The target is ribosome-binding factor A from Thermotogae: MAQYRREMLESEMKKLITQGFSQLKDPRLKDKFIDINMVRLSKDKSYLDVYVSSLDEDIDTIINILNNAKGMFRTLIAKNIKMFKVPEVRFHKDEGIEASIRINKLIEKIEKNEEGK

The starting design is a 73-residue minibinder: SRKERLLEALAYYEEKYEAFEQAKAKLKRNRKDKAARKVYYEKREEFLEARQELIREMDEVEEEIEEEEEENQ

Backbone model:
């Protein structure tokens, strides 16, 4: 039951974040190719982590601009989703390979628990 | 085994990641290429699904290991 509410909230928040992109007037974002790939709501709902990719080489600048506008995105969530705690929005570059790093560490842990050979 | 399950999900994820990166590189060379854009979004969705499944598998295995470690205390 709690799992579906989290997933439903994440889905709605992703839609609102996408809508918020169209409301940004920063000229540095004009004509930029920006995709929202994933949003993750933390377990205690303190943070909404938003993972963004772009075809543009200045992705670090794009991420910084988005994080400077996080208050607008938080307000948009607060106005459109009834929830006990409104998360702080944090934008991250989606590098795509981070899951590979995590799984390798997990495989090593499994192998140590089997006590090697 | 859960190691084999993780490695299968990883292989699938890596396959979709490479396909997506190739589609992205092609689209970067010509952003007006409508066929490349269509392939880019198709491969993006396949990659995002594969990654979500891998994350789900990893979360389950981590939780299982943590429970086992607590029981061995």

The binder's two helices lie across a site running from the target's Phe33 and Leu55 loops, over a strand bearing Asp35, Asn37 and Met38, to a helix bearing Arg102, Ile103, Leu106 and Ile107. All structures and binding effects here are computed, with nothing measured in a laboratory. Each round makes replacements in the parent sequence, the best binder so far.

Q: Round 1 changes tyrosine 41 to arginine and isoleucine 55 to serine. Tyr41 contacts target Phe33 and Asp35, while Ile55 grazes target Met38, Arg40 and Arg102. What happens?

A: Predicted affinity holds level, and the parent sequence stays. Binder Arg41 finds no lasting partner, but Ser55 hydrogen-bonds to target Arg102, perhaps offsetting the loss.

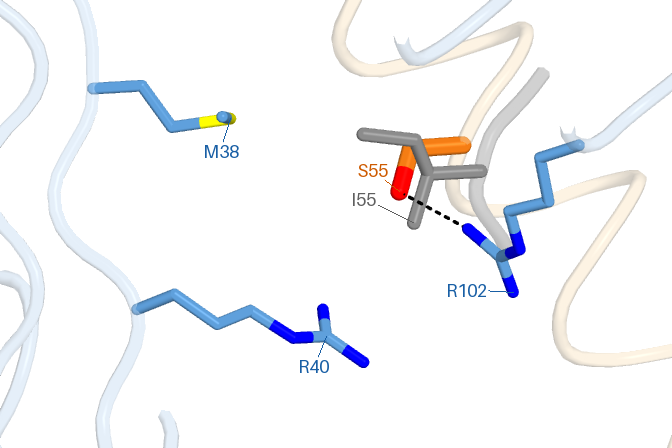
Isoleucine 55 to serine near target Met38, Arg40 and Arg102, with old side chains gray, new ones orange and target residues blue. These views use one predicted model apiece and draw its polar contacts as dashes; the text follows the consensus of the predictions, so the two can differ.

Q: Round 2 changes leucine 6 to alanine and arginine 44 to glutamine. Leu6 rests against target Ile103, Leu106 and Ile107. Arg44 salt-bridges target Asp35 and hydrogen-bonds to Asn37 and the Ile36 backbone. How does the pair fare?

A: The modelled interaction gets weaker. Binder Ala6 hardly reaches the hydrophobic patch, and Gln44 keeps only hydrogen bonds to target Asp35 and Asn37. Either loss could be responsible.

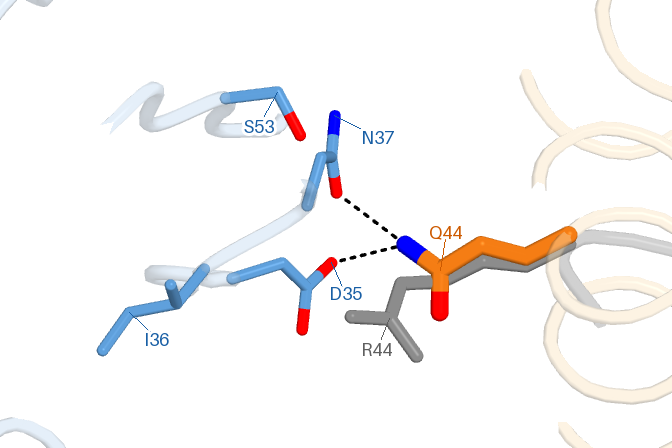
Arginine 44 to glutamine beside target Asp35, Ile36 and Asn37.

Q: Round 3 changes arginine 44 to glutamate and leucine 54 to glutamate. Arg44 pairs with target Asp35, and Leu54 skims target Ala99 and Ile103. What follows?

A: Predicted affinity falls. Binder Glu44 puts a negative charge beside target Asp35, probably turning attraction into repulsion. Glu54 lies against target Ile103, where a charge may also be costly.

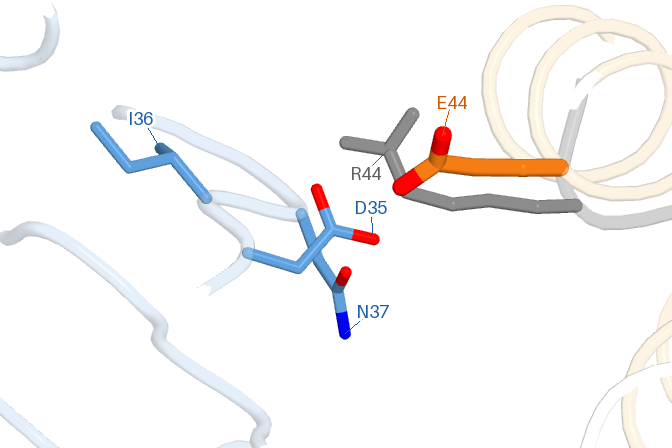
Arginine 44 to glutamate beside target Asp35, Ile36 and Asn37.

Q: Round 4 changes arginine 44 to histidine and phenylalanine 47 to valine. Arg44 engages target Asp35, Ile36 and Asn37; Phe47 has no regular partner. What is the effect?

A: The calculation has no clear preference. Binder His44 leans on target Asp35 and hydrogen-bonds to Asn37, while Val47 stays unengaged. The salt bridge at position 44 therefore seems dispensable.

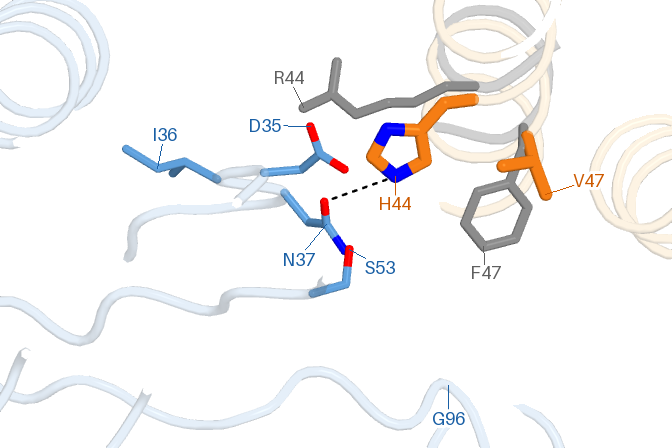
Arginine 44 to histidine and phenylalanine 47 to valine, with target Asp35, Asn37 and Gly96.

Q: Round 5 changes only isoleucine 55 to aspartate. Ile55 sits at the fringe of target Met38, Arg40 and Arg102. Does binding change?

A: Predicted affinity is about the same. Binder Asp55 salt-bridges target Arg102, and binder Asp59 and Glu66 pair with target Arg40 and Lys43. The cost of stripping water from these charges may cancel their attraction.

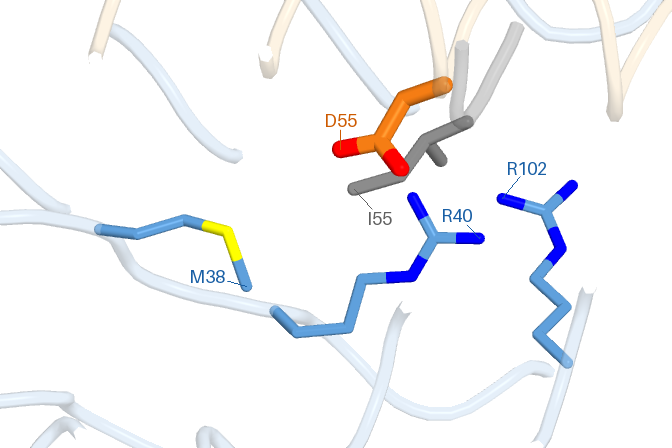
Isoleucine 55 to aspartate near target Met38, Arg40 and Arg102.

Q: Round 6 changes leucine 10 to isoleucine and glutamate 69 to aspartate. Leu10 touches target Ile103, and Glu69 salt-bridges target Lys109. What results?

A: The modelled interaction is essentially unchanged. Binder Ile10 still meets target Ile103. The shorter Asp69 loses its bridge, suggesting that this peripheral pair matters little.

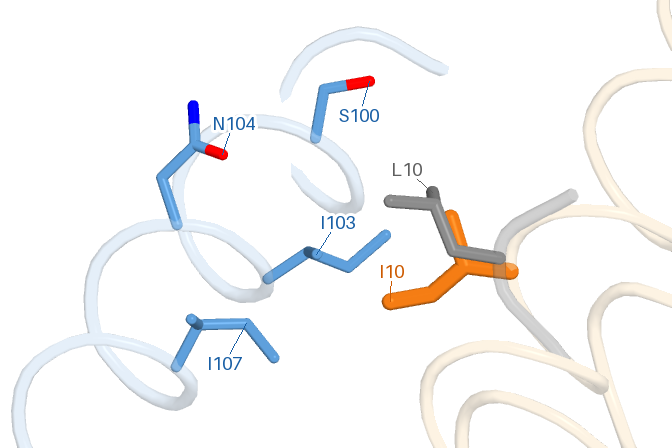
Leucine 10 to isoleucine near target Ser100, Ile103 and Ile107.

Q: Round 7 changes leucine 10 to methionine and valine 61 to phenylalanine. Leu10 meets target Ile103, and Val61 meets target Leu106 and Ile110. How does the model respond?

A: The design is about as likely to bind, by the model. Both new side chains keep the same partners, so the ring at binder position 61 apparently fits without adding much.

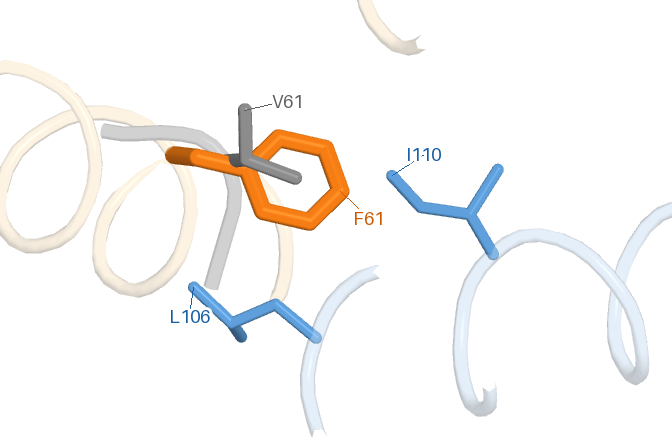
Valine 61 to phenylalanine beside target Leu106 and Ile110.

Q: Round 8 changes tyrosine 13 to tryptophan and glutamate 62 to lysine. Tyr13 hydrogen-bonds to the target's Gly96 backbone; Glu62 salt-bridges target Arg102 and contacts Leu106. What happens?

A: Predicted affinity is lower. Binder Trp13 trades the hydrogen bond for contact with target Ile97. Lys62 loses the bridge to target Arg102, as does binder Asp59. Reversing a charge near that arginine is a plausible cause, though it is not tested alone.

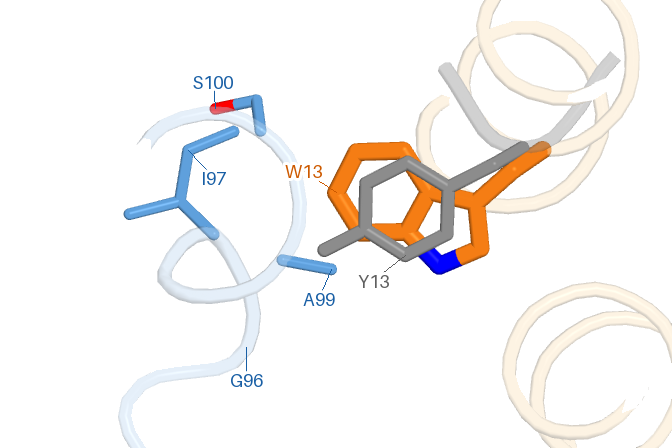
Tyrosine 13 to tryptophan near target Gly96, Ile97 and Ala99.

Q: Round 9 changes only leucine 10 to phenylalanine. Leu10 lies against target Ile103. What is the outcome?

A: Predicted affinity rises, and this becomes the parent sequence. Binder Phe10 covers target Ser100 as well as Ile103, although binder Leu6 loses touch with Ile103. The broad ring probably fills space that leucine, isoleucine and methionine leave open.

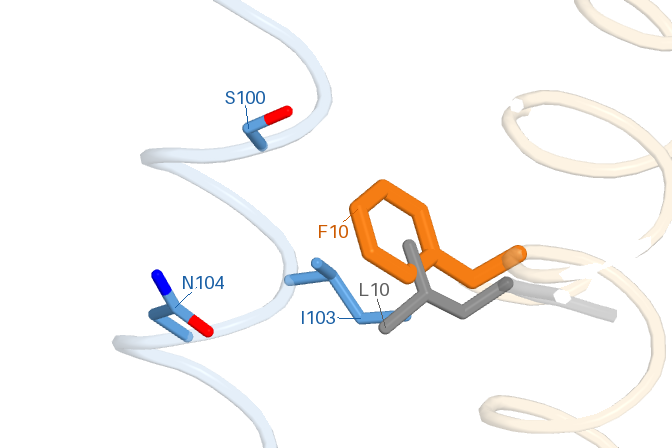
Leucine 10 to phenylalanine beside target Ser100, Ile103 and Asn104.

Q: Round 10 changes leucine 6 to phenylalanine and glutamine 52 to asparagine. Leu6 now contacts target Leu106 and Ile107, and Gln52 brushes target Glu7. How does this fare?

A: The design is far less likely to bind, by the model. Its placement is too uncertain for contacts to be read. A second ring next to binder Phe10 might crowd the interface, but that is conjecture.

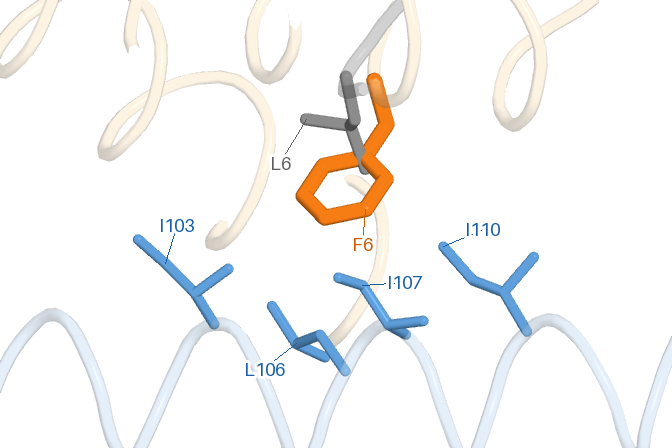
Leucine 6 to phenylalanine, with target Ile103, Leu106, Ile107 and Ile110.

Q: Round 11 changes arginine 31 to isoleucine, arginine 56 to methionine and glutamate 62 to asparagine. The old residues salt-bridge target Asp56, Glu7 and Arg102, respectively. What follows?

A: The combination is disfavored by the calculation. Binder Ile31 touches target Leu55, Met56 has no stable partner, and Asn62 hydrogen-bonds to target Lys109. These contacts presumably cannot make up for the lost charge pairs.

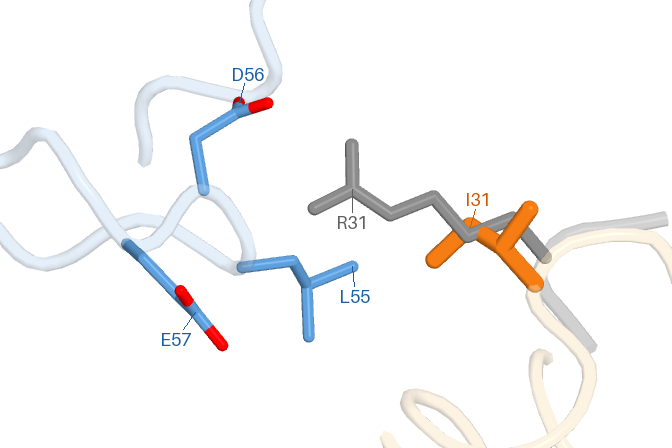
Arginine 31 to isoleucine beside target Leu55, Asp56 and Glu57.

Q: Round 12 changes phenylalanine 10 to valine, arginine 56 to phenylalanine and glutamate 66 to leucine. Phe10 covers target Ser100 and Ile103, while Arg56 and Glu66 pair with target Glu7 and Lys43. What is the effect?

A: Predicted affinity falls sharply. Binder Val10 keeps only target Ile103, and neither Phe56 nor Leu66 holds a contact. Reduced packing and broken salt bridges probably add up.

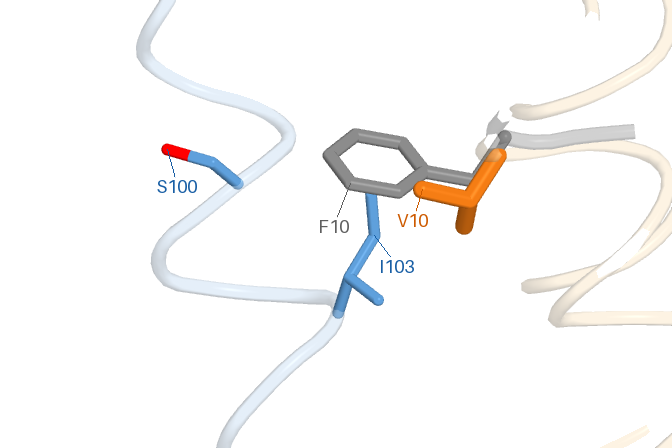
Phenylalanine 10 to valine beside target Ser100 and Ile103.

Q: Round 13 changes only arginine 51 to aspartate. Arg51 touches target Met38 and salt-bridges target Asp94. What does reversing the charge do?

A: Predicted affinity scarcely moves. Binder Asp51 still touches target Met38 and now pairs with target Arg40. With a partner available for either charge, the exchange appears even.

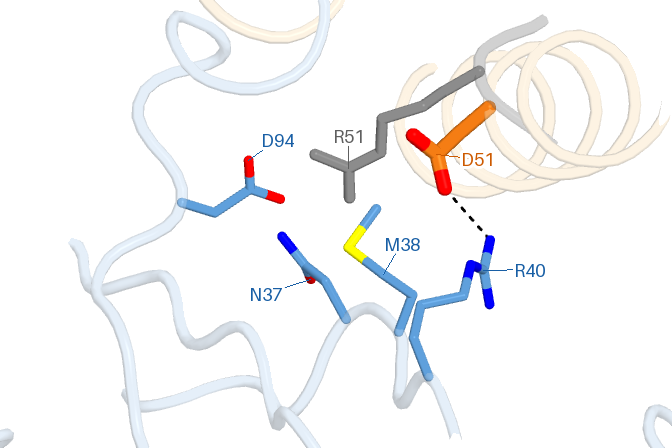
Arginine 51 to aspartate among target Met38, Arg40 and Asp94.

Q: Round 14 changes arginine 31 to lysine and glutamate 69 to leucine. Arg31 pairs with target Asp56, and Glu69 with target Lys109. What results?

A: The modelled interaction stays comparable. Both bridges disappear, but binder Lys31 hydrogen-bonds to the target's Leu55 backbone, and binder Glu68 picks up target Asn113 and Lys117. These flexible edges seem able to swap partners.

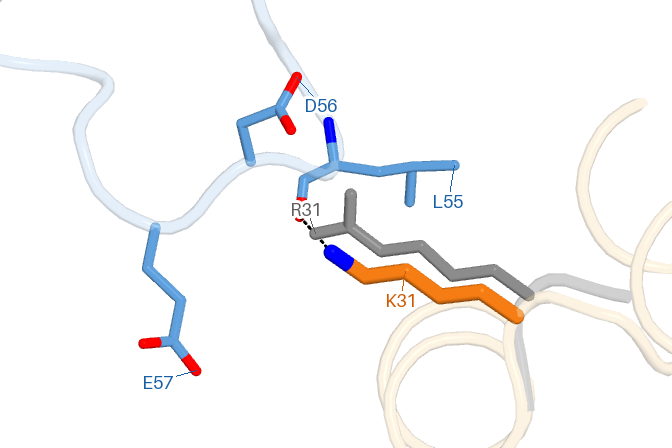
Arginine 31 to lysine beside target Leu55, Asp56 and Glu57.

Q: Round 15 changes phenylalanine 47 to tyrosine, leucine 48 to valine and isoleucine 65 to leucine. Phe47 just reaches target Asp94, Leu48 contacts target Asn37, and Ile65 contacts target Lys109. What happens?

A: The modelled interaction gets stronger, and all three replacements enter the parent sequence. Binder Tyr47 hydrogen-bonds to target Asp94, Val48 keeps target Asn37, and Leu65 extends its contact to target Ile110. The added hydroxyl and the wider packing could each help, but their shares cannot be separated.

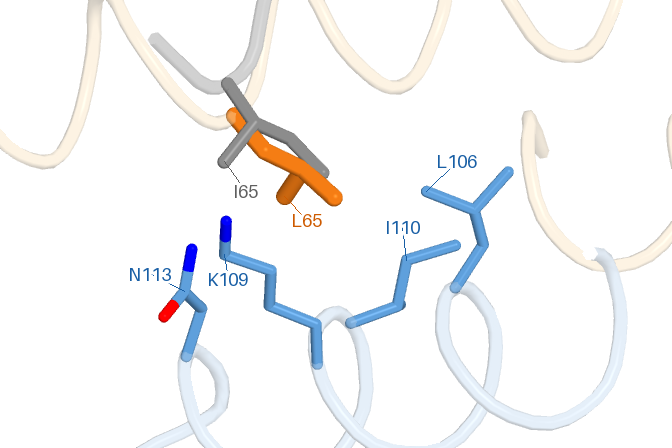
Isoleucine 65 to leucine near target Leu106, Lys109, Ile110 and Asn113.

Q: Round 16 changes arginine 51 to aspartate and isoleucine 55 to aspartate. Both old residues touch target Met38, and Arg51 also pairs with target Asp94. How do the replacements fare together?

A: Predicted affinity is higher, and both are carried forward. Binder Asp51 salt-bridges target Arg40, while Asp55 bridges target Arg6, Arg40 and Arg102. Each was neutral alone, so they may cooperate in matching this arginine cluster. However, those tests used earlier parent sequences, and the intervening replacements could also matter.

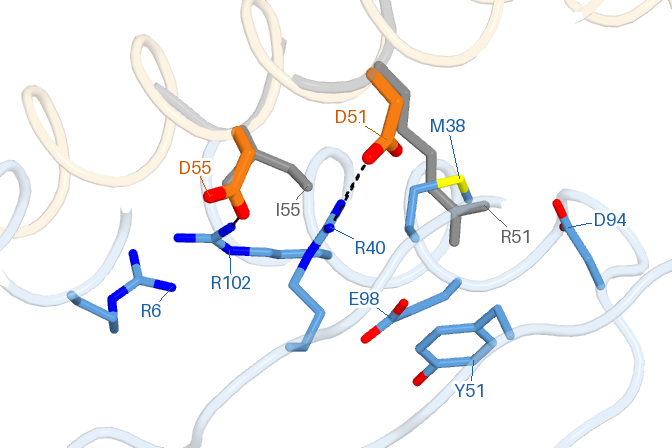
Arginine 51 to aspartate and isoleucine 55 to aspartate, with target Arg6, Met38, Arg40 and Arg102.

Q: Round 17 changes lysine 28 to arginine and glutamate 63 to aspartate. Lys28 lies along target Leu55, and Glu63 has no persistent contact. What follows?

A: The calculation rates both sequences similarly. Binder Arg28 adds hydrogen bonds to the target backbone at Ser54 and Leu55, and Asp63 pairs with target Lys43. The contacts do not explain why no gain results.

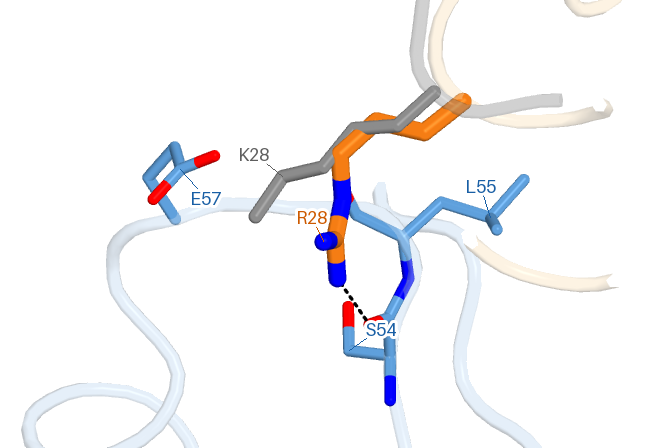
Lysine 28 to arginine beside target Ser54, Leu55 and Glu57.

Q: Round 18 changes lysine 24 to methionine and lysine 28 to arginine. Both lysines flank target Leu55. What is the outcome?

A: Predicted affinity remains about level. Binder Met24 keeps the contact, and Arg28 repeats its backbone hydrogen bonds. Position 24 probably works through its carbon chain more than its charge.

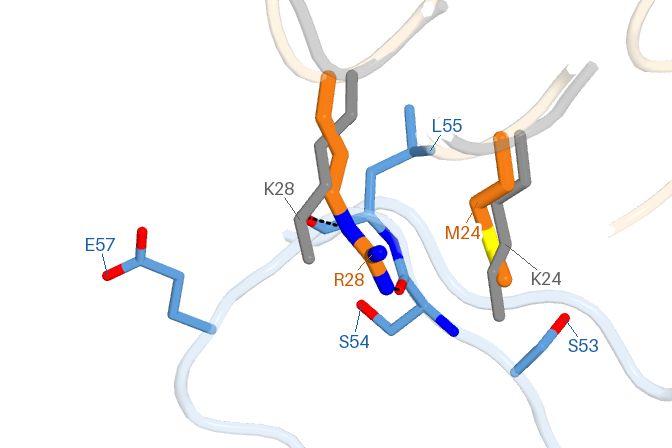
Lysine 24 to methionine and lysine 28 to arginine, with target Ser54, Leu55 and Glu57.

Q: Round 19 changes leucine 6 to valine and glutamate 64 to glutamine. Leu6 contacts target Leu106 and Ile107, while Glu64 has no fixed partner. How does the model respond?

A: The modelled interaction is much as before. Binder Val6 shifts to target Ile103, and Gln64 remains free. A smaller branched side chain seems sufficient at position 6.

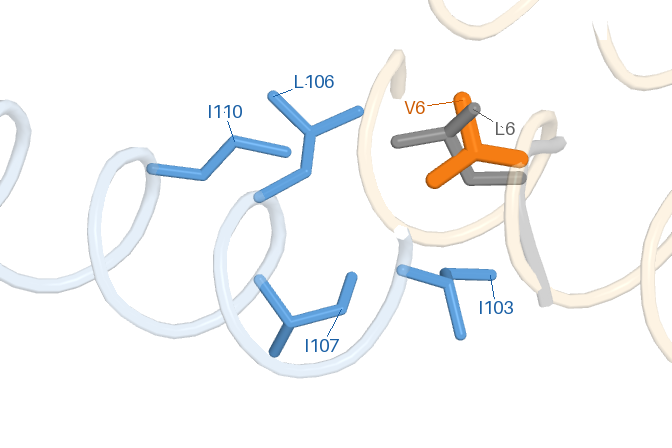
Leucine 6 to valine near target Ile103, Leu106, Ile107 and Ile110.

The best design is the one from round 16, carrying Phe10, Tyr47, Val48, Asp51, Asp55 and Leu65. Its predicted affinity is far higher than the starting design's, and its interface is modelled with confidence.

The final sequence is: SRKERLLEAFAYYEEKYEAFEQAKAKLKRNRKDKAARKVYYEKREEYVEADQELDREMDEVEEELEEEEEENQ

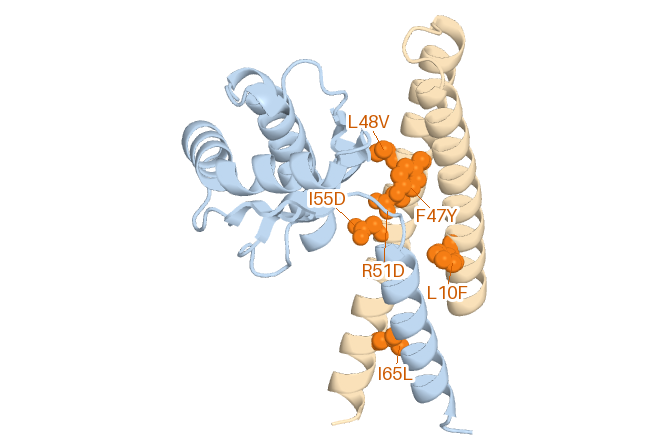
The final complex, with the target pale blue, the binder pale orange and side chains that differ from the start as orange spheres.

The predictions favor hydrophobic cover for the target's Ile103, Leu106, Ile107 and Ile110. Binder Phe10 is the only replacement that gives a predicted gain on its own, and it is supported by leucine or valine at 6, Met58, Val61 and Leu65. They also favor acidic side chains at binder positions 51, 55, 59 and 62, facing the target's Arg6, Arg40 and Arg102. Along the target's strand and nearby loops, the preferred design places Arg44 at Asp35 and Asn37, Tyr47 at Asp94, and Leu27 and Tyr40 against Phe33. Binder positions 24, 28 and 69 appear tolerant.

The combinations disfavored by the calculation suggest what to avoid in the binder, though none isolates a single cause: alanine or phenylalanine at 6, valine at 10, a negative charge at 44, and giving up the salt bridges of Arg56 or Glu62.